Editing an antibody Fv against a DUF5615 domain-containing protein

The target is a DUF5615 domain-containing protein from a Verrucomicrobiota bacterium: MVESAKFFGALNAEEAAQISKRHNVTWVIAYDADRLARNSAPILEHPVSPNAFCYLLDRRPSEVPPFLRLMAQTGRFKLFRALNP

The starting Fv, with heavy chain (HC) and light chain (LC) each numbered sequentially: VH: QVQLVQSGAEVKKPGSSVKVSCKASGYTFTTAYINWVRQAPGQGLEWMGRIDPYDGKTDYNGKFKGRVTITADKSTSTAYMELSSLRSEDTAVYYCARSPIFNPKLNYWGQGTLVTVSS VL: DIVMTQTPLSLPVTPGEPASISCRSSKSLENKYGFDYLYWYLQKPGQSPQLLIYQVDQLQSGVPDRFSGSGSGTDFTLKISRVEAEDVGVYYCAQALELPYTFGGGTKVEIK

Structure prediction before any mutation:
């Protein structure tokens, strides 16, 4: 869906947080950023930047914005809780 | 194994300029900000500015009002901070520090570069 | 610019005892999504600063759990449950809600 593609393709914390709040996101799973980027690019009608959120979630999970907390990491999977104070 | 290695100490005269380098390794240079923070002797920390090495966009502390210029060279994974019109109060240790784009924590720091400004 | 005020300026401690450092900001550090952008750094003697705590209460990797952070809005606290000799140095709070990022004046923790 377009909003999921925008979320994973986000280039800053504000953009990602806005989408999370708008859709009442509660959990995020990340495990294959290359596949997510590939699937998202046609929907967004442009390539996904190597600095996009999906790569952060998959490859640098300790550096996520404050609205996400890394809850578990097993194998390739990263599970985040989305916080909505 | 993220590492930021800075250039060596410098002694400068008032009115001159200094350019400090910060070579990054252990991560993809274009995925995080490089910040510059200084510390005068016996004093606290003062944020000077940052660069996004991906596109070269900079943000500066207005206190320095055009005296600071931050650049990055992607080919060498090196950031630079240039401070012009030096004054004695610019005597400080200058640090580079990495921060994630999505969370502004300064999680890796260089070793610092002492710049002494004296007549 | 957001002004960050730390107390005390100097904190002599006995090893094994608790320590507490206060940080206050001149405006709320809460962003529009409800998250406070308050950070704690430690500068040990002769070293560069190191991140201890981000987003008020999140321990950086490798930081012992005797460190904790709390607070919201404009009033924040760093606590060390049992001070060890390696904890000496200057502690700085910092805000990263808005540019320019600003630091508190520091709290020097030393063994007496």
């Amino acid at each position: 869906m377009v909003e999921s593609a925008k979320f994973f393709g986000a280039l800053n914390a504000e953009e990602a947080a806005q989408i999370s709040k708008r859709h009442n996101v509660t959990w995020v799973i990340a495990y294959d950023a290359d596949r997510l980027a590939r699937n998202s690019a046609p929907i967004l009608e442009h390539p996904v930047s190597p600095n996009a959120f999906c790569y952060l979630l998959d490859r640098r999970p300790s550096e996520v914005p404050p609205f996400l907390r890394l809850m578990a990491q097993t194998g390739r999977f990263k599970l985040f809780r989305a916080l909505n104070p | 194994q993220v590492q930021l290695v800075q250039s060596g100490a410098e002694v400068k005269k008032p009115g001159s300029s200094v350019k400090v380098s910060c070579k990054a390794s252990g991560y993809t240079f274009t995925t995080a900000y490089i910040n510059w923070v200084r510390q005068a002797p016996g004093q606290g920390l003062e944020w000077m500015g940052r660069i996004d090495p991906y596109d070269g966009k900079t943000d500066y502390n207005g206190k320095f009002k055009g005296r600071v210029t931050i650049t990055a060279d992607k080919s060498t994974s090196t950031a630079y901070m240039e401070l012009s019109s030096l004054r004695s109060e610019d005597t400080a240790v200058y640090y580079c520090a990495r921060s994630p784009i999505f969370n502004p924590k300064l999680n890796y720091w260089g070793q610092g570069t002492l710049v002494t400004v004296s007549s | 610019d957001i002004v960050m005020t730390q107390t005390p300026l100097s904190l002599p401690v006995t090893p094994g005892e608790p320590a507490s450092i206060s940080c206050r900001s001149s405006k709320s550090l809460e962003n529009k999504y409800g998250f406070d952008y308050l950070y704690w750094y430690l500068q040990k003697p002769g070293q560069s600063p190191q991140l201890l705590i981000y987003q008020v209460d999140q321990l950086q990797s490798g930081v012992p759990d005797r460190f904790s952070g709390s607070g919201s809005g404009t009033d924040f606290t760093l606590k060390i449950s049992r001070v060890e000799a390696e904890d000496v140095g200057v502690y700085y709070c910092a805000q990263a809600l808005e540019l320019p990022y600003t630091f508190g004046g520091g709290t020097k923790v030393e063994i007496k």

All structures and binding outcomes here come from computation, and none has been measured.

Trial 1 is LC Y33F, in CDR-L1. The tyrosine lies against target E14, A17, Q18 and K21 and hydrogen bonds to E14. The edit is predicted to be beneficial. Phenylalanine gives up the hydrogen bond but stays against E14, A17 and Q18, while neighbouring LC K32 adds close contact to its salt bridge with E14. The ring seems to matter more than the hydroxyl on this helical surface. The variant becomes the reference, the best design so far, on which further edits are made.

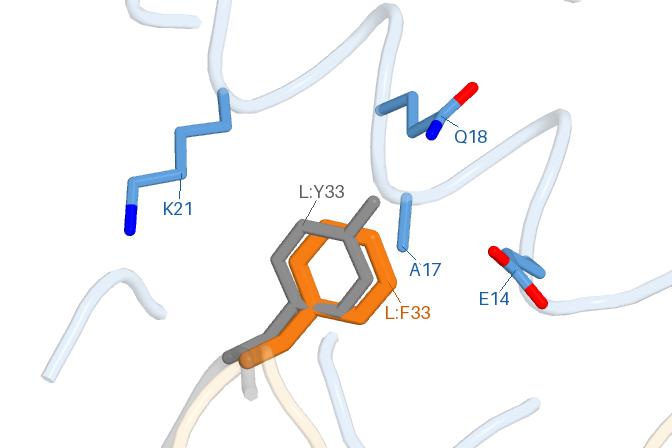
LC Y33F beside target E14, A17, Q18 and K21, with the old side chain in gray, the new one in orange and target residues in blue. Here and below, any dashes link polar atoms that lie close in one sampled model; only those that persist from model to model count as bonds in the text.

Trial 2 is HC T31D, in CDR-H1, where the threonine rests against target R60. Predicted affinity decreases sharply. An aspartate beside an arginine looks attractive on paper, but the variant cannot be placed reliably on the target, so there are no contacts to explain the result. The edit is dropped.

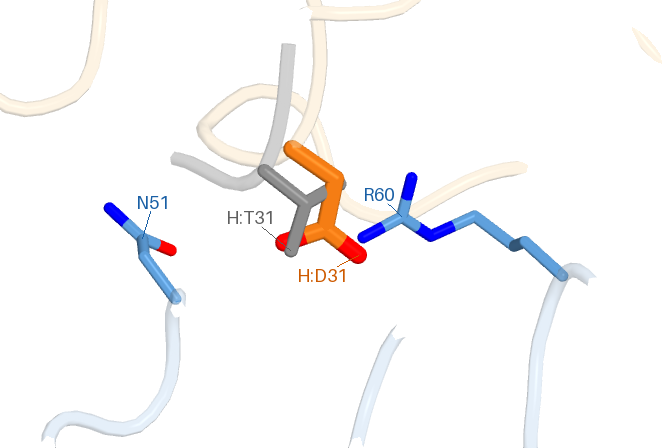
HC T31D with target N51 and R60.

Trial 3, HC Y54L, replaces a CDR-H2 tyrosine that covers target P50 and N51. It is predicted to be neutral. Leucine keeps the contact with N51 and loses the one with P50, which suggests that the ring's extra reach over this loop is worth little. The reference keeps its tyrosine.

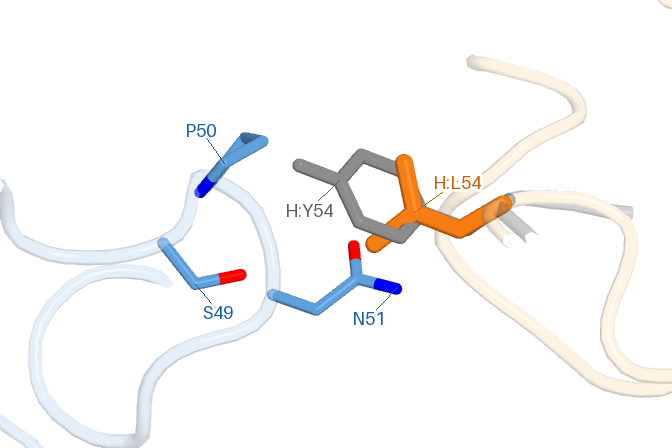
HC Y54L with target S49, P50 and N51.

Trial 4 is HC F102S. This CDR-H3 phenylalanine nestles among target L11, N12, A13, F53, L56 and P65. The variant ranks far lower and is discarded. No dependable bound structure emerges, but the likely reason is simple: a small, polar serine cannot fill a largely hydrophobic pocket the way an aromatic ring does.

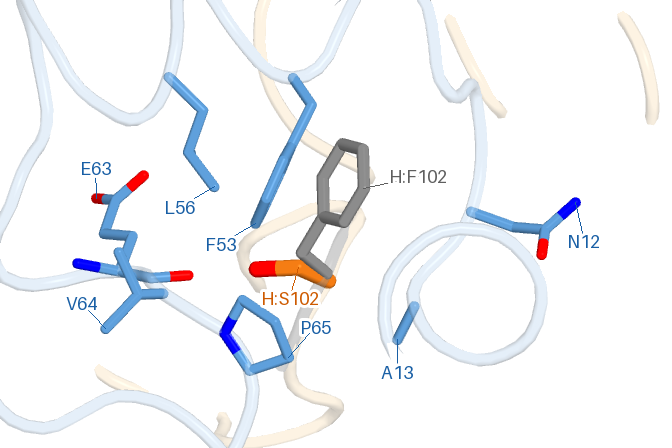
HC F102S, laid onto the reference pose, with target N12, A13, F53, L56, E63, V64 and P65.

Trial 5 combines HC R98K/LC K32N. HC R98 forms a salt bridge with target E63, and LC K32 forms one with target E14. Together the edits are predicted to diminish binding severely, and the binding mode becomes uncertain. Asparagine removes the charge facing E14, while lysine keeps the charge facing E63 but changes its reach and hydrogen bonding geometry. Either could be responsible, and neither is kept.

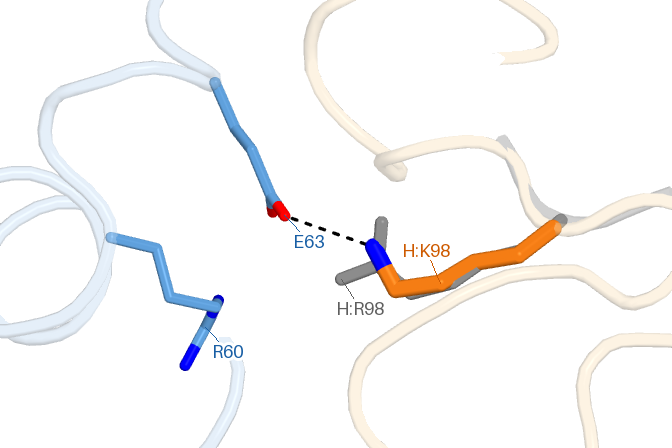
HC R98K with target R60 and E63.

Trial 6 is HC I101V/LC Y37L. The isoleucine only grazes target L11, and the tyrosine sits against target P66. This pair is predicted to be strongly deleterious and is set aside. The model gives no trustworthy complex. Aromatic rings stack well on proline, so losing the tyrosine is a plausible cause, although the valine could also disturb CDR-H3.

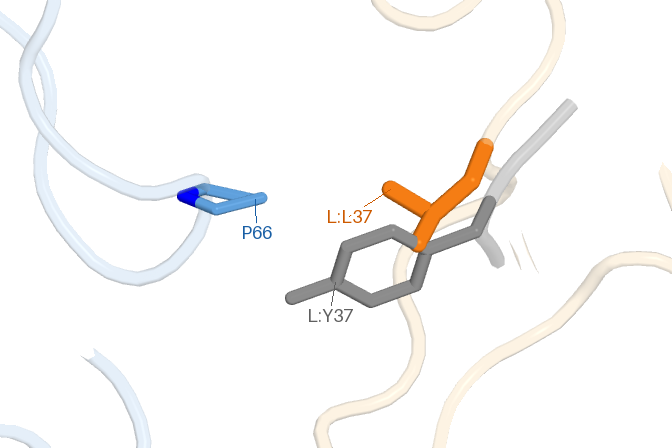
LC Y37L with target P66.

Trial 7, HC I101D/F102D, changes both the isoleucine at the edge of target L11 and the phenylalanine in the pocket lined by target F53, L56 and P65. Predicted affinity decreases steeply, and the reference stands. With no reliable placement, one can only infer that two carboxylates are costly to bury in such nonpolar surroundings. That agrees with HC F102S, but says little about HC position 101 alone.

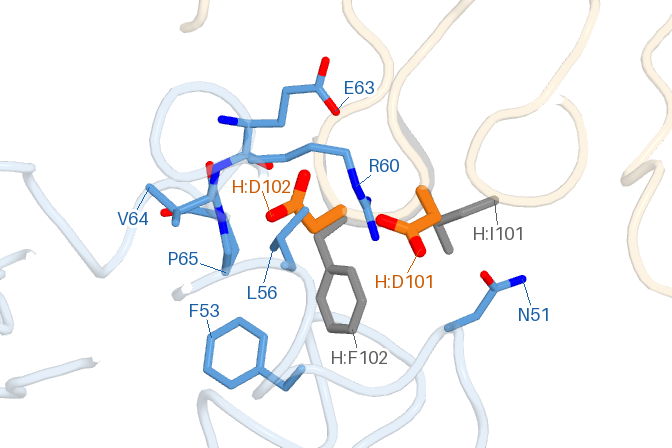
HC I101D/F102D, laid onto the reference pose, with target N51, F53, L56, R60, E63, V64 and P65.

Trial 8 is LC Y37R, a single edit of the tyrosine that meets target P66. It ranks much lower and is not retained. Again the complex is too uncertain to read contacts from. A flexible, charged side chain is probably a poor substitute for a broad ring against proline, which offers it no charge to pair with.

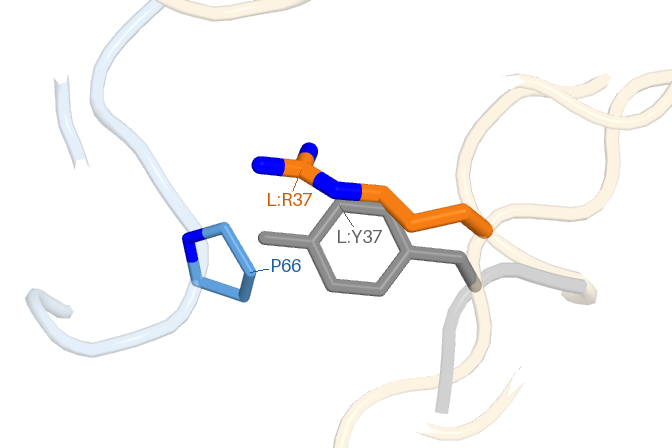
LC Y37R with target P66.

Trial 9 is LC Q55S, in CDR-L2, where the glutamine also touches target P66. The edit is predicted to boost binding. Serine still reaches P66, and two nearby residues gain interactions with target R69: a salt bridge from LC D57 and a hydrogen bond from LC Q58. The smaller side chain may let the loop settle more favorably against the target. The reference now carries LC Y33F/Q55S.

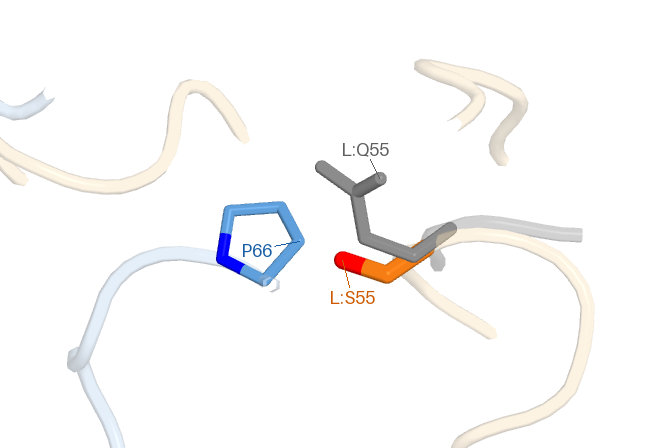
LC Q55S with target P66.

Trial 10 is HC Y54G/N103G. The tyrosine contacts target P50 and N51, and the asparagine hydrogen bonds to the backbone of target V64. The predicted effect is strongly deleterious, so both residues stay as they were. No convincing bound arrangement is found. Glycines remove both side chains and may loosen two loops at once. Tolerance of leucine at HC position 54 does not imply tolerance of glycine, so the loss cannot be pinned on HC N103G alone.

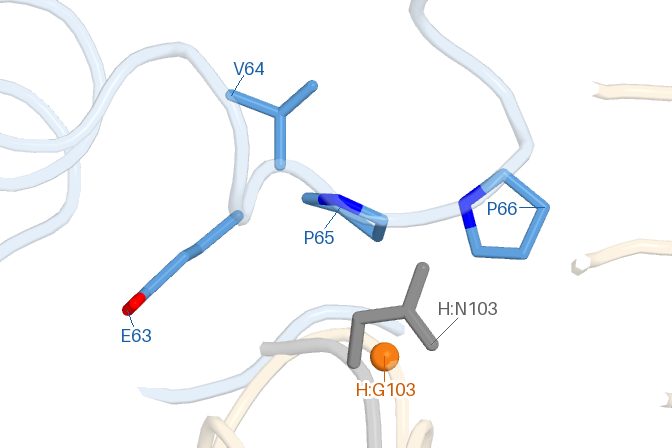
HC N103G with target E63, V64, P65 and P66.

Trial 11, LC F33Y, restores the hydroxyl to a ring that in the current reference contacts target E14, A17, Q18 and K21. The variant ranks lower. Tyrosine touches the same residues without regaining its hydrogen bond to E14, and elsewhere LC Q58 loses its hydrogen bond to target R69. The local contacts do not explain the drop, but phenylalanine has now been preferred in two backgrounds, and it stays.

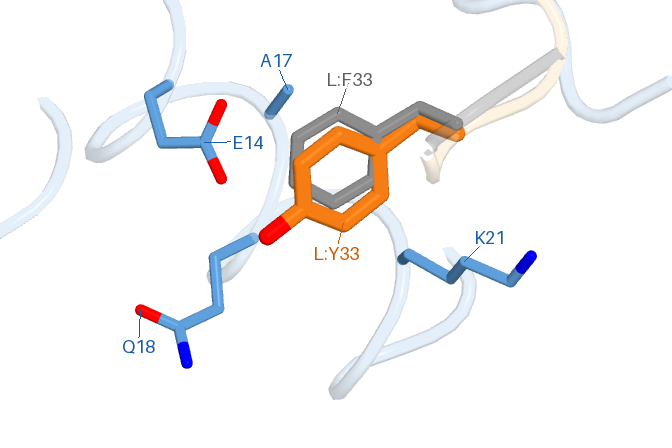
LC F33Y with target E14, A17, Q18 and K21.

Trial 12 is HC R98N/P100Y. The arginine pairs with target E63 while lying close to the like charge of target R60, and the proline rests against E63. Predicted affinity decreases greatly, leaving no credible model of the complex. Any relief of repulsion from R60 seems outweighed by the lost salt bridge, by a bulky tyrosine replacing a proline that may shape CDR-H3, or by both. Neither edit is carried forward.

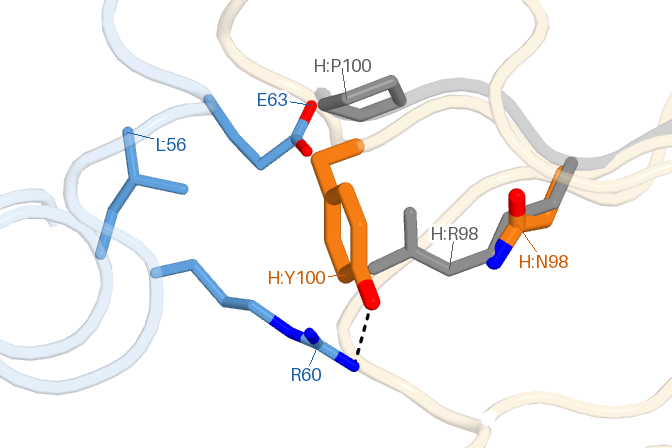
HC R98N/P100Y with target L56, R60 and E63.

Trial 13 applies HC T31D again, now to the reference containing LC Q55S. The threonine still leans on target R60. The edit is predicted to diminish binding substantially and is rejected. This time the contacts can be read: aspartate stays against R60 and forms a salt bridge with it, but a hydrogen bond from HC N107 to target E63 disappears. The new charge pair apparently does not pay for what it disturbs.

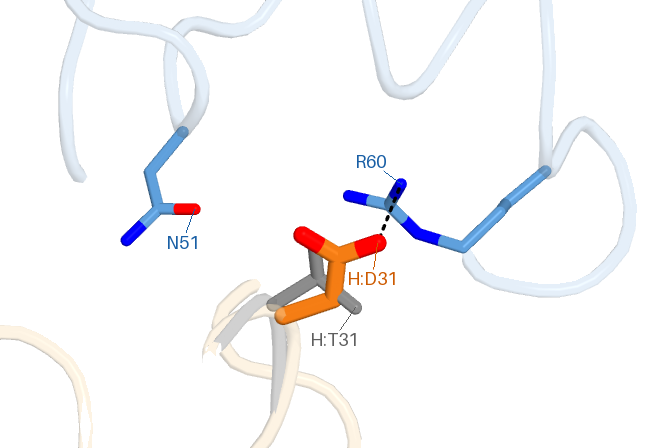
HC T31D with target N51 and R60.

Trial 14 is HC T31D/D52N, pairing the edit beside target R60 with one at a CDR-H2 aspartate that has no steady contact with the target. The combination is predicted to be beneficial and becomes the reference. HC D31 bridges to R60 and HC N52 hydrogen bonds to target N51, although LC D57 loses its salt bridge with target R69. Since the previous variant differs only at HC position 52, the asparagine accounts for the turnaround. It may help through its hydrogen bond, or by removing a negative charge that sat poorly with HC D31. HC D52N has not been tried alone, so whether HC D31 adds anything is unknown.

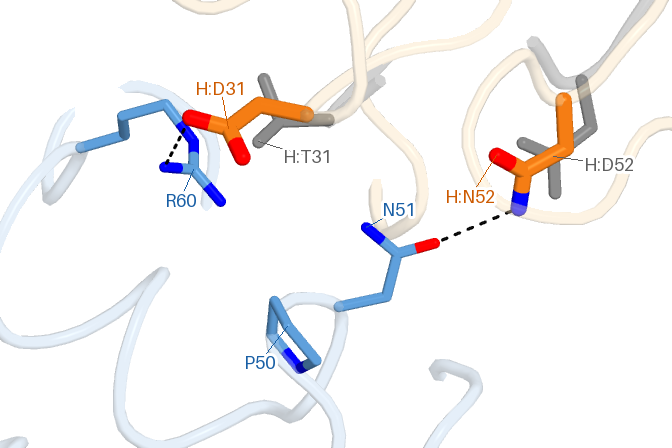
HC T31D/D52N with target P50, N51 and R60.

Trial 15 is LC D57E, at an aspartate that now only brushes target R69. Predicted affinity is essentially unchanged. The longer glutamate does form a salt bridge with R69, but its benefit may be offset by the cost of desolvating and ordering two flexible side chains. The aspartate is retained.

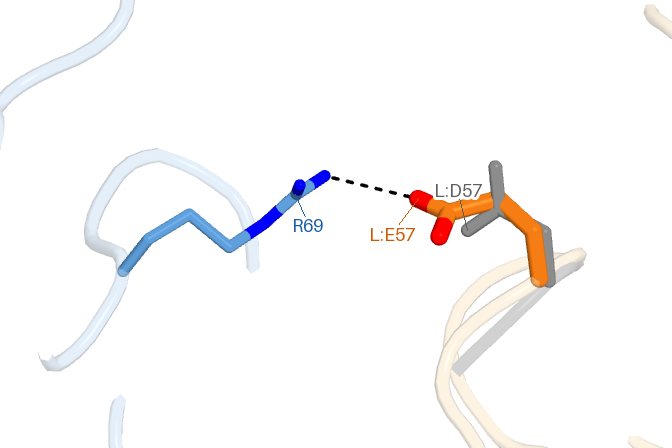
LC D57E with target R69.

Trial 16 is LC Y37H, returning to the tyrosine against target P66. It ranks lower than the reference and is not adopted. Histidine makes only marginal contact with P66, and LC F33 loses its contact with target K21. The smaller, more polar ring seems to keep the complex recognizable, unlike arginine, while covering the proline less well than tyrosine.

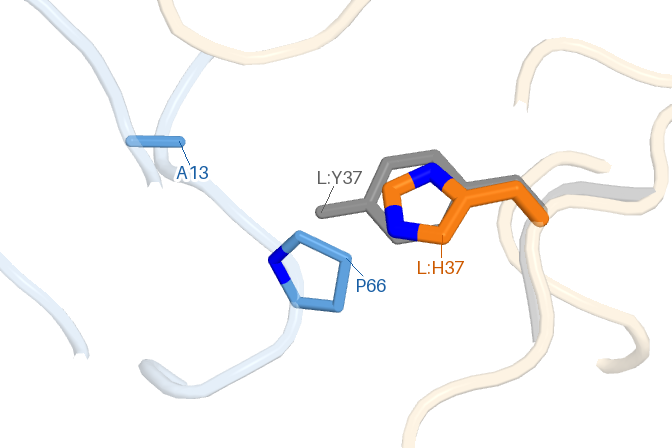
LC Y37H with target A13 and P66.

The best design overall is the one from trial 14, carrying HC T31D/D52N and LC Y33F/Q55S. It ranks far higher than the starting Fv, and its interface is predicted with confidence: VH: QVQLVQSGAEVKKPGSSVKVSCKASGYTFTDAYINWVRQAPGQGLEWMGRINPYDGKTDYNGKFKGRVTITADKSTSTAYMELSSLRSEDTAVYYCARSPIFNPKLNYWGQGTLVTVSS VL: DIVMTQTPLSLPVTPGEPASISCRSSKSLENKFGFDYLYWYLQKPGQSPQLLIYSVDQLQSGVPDRFSGSGSGTDFTLKISRVEAEDVGVYYCAQALELPYTFGGGTKVEIK

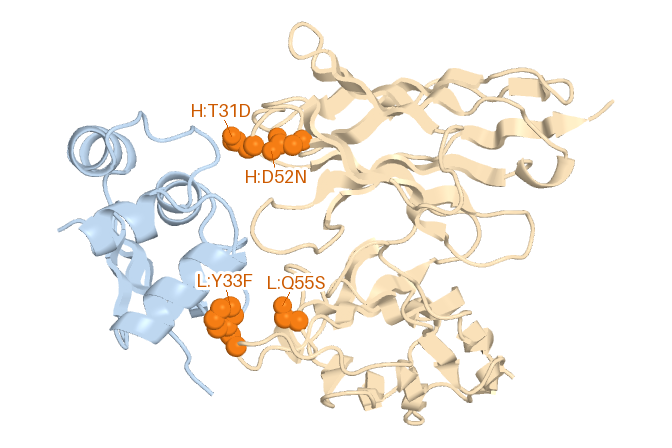
The final complex, with the target in pale blue, the binder in pale orange and side chains that differ from the start as orange spheres.

For this target, the predictions favor aromatic side chains on the nonpolar patches. HC F102 fills the pocket around target L11, A13, F53, L56 and P65. LC Y37 covers target P66, where it is preferred to histidine and arginine. LC F33 suits the target helix from E14 to K21 better than tyrosine does. LC F35 also lies across target P66, F67, L83 and P85, though it has not been varied. Beside these rings, a small serine at LC position 55 is favored over glutamine.

Around them, the modelled interface pairs HC R98 with target E63 and LC K32 with target E14, with HC P100 against E63 and HC N103 bonded to the target V64 backbone. These are sensible to preserve, although the evidence for each comes only from paired edits. Near target N51 and R60, aspartate at HC position 31 is favored only in company with a neutral asparagine at HC position 52. There is more freedom at HC position 54, which accepts tyrosine or leucine, and LC position 57, which accepts either acid.

The predictions argue against small or charged side chains in the HC F102 pocket, against giving up the tyrosine on target P66, and against trusting a salt bridge for its own sake: the new pairs with target R60 and R69, each introduced by a single edit, bring no predicted gain.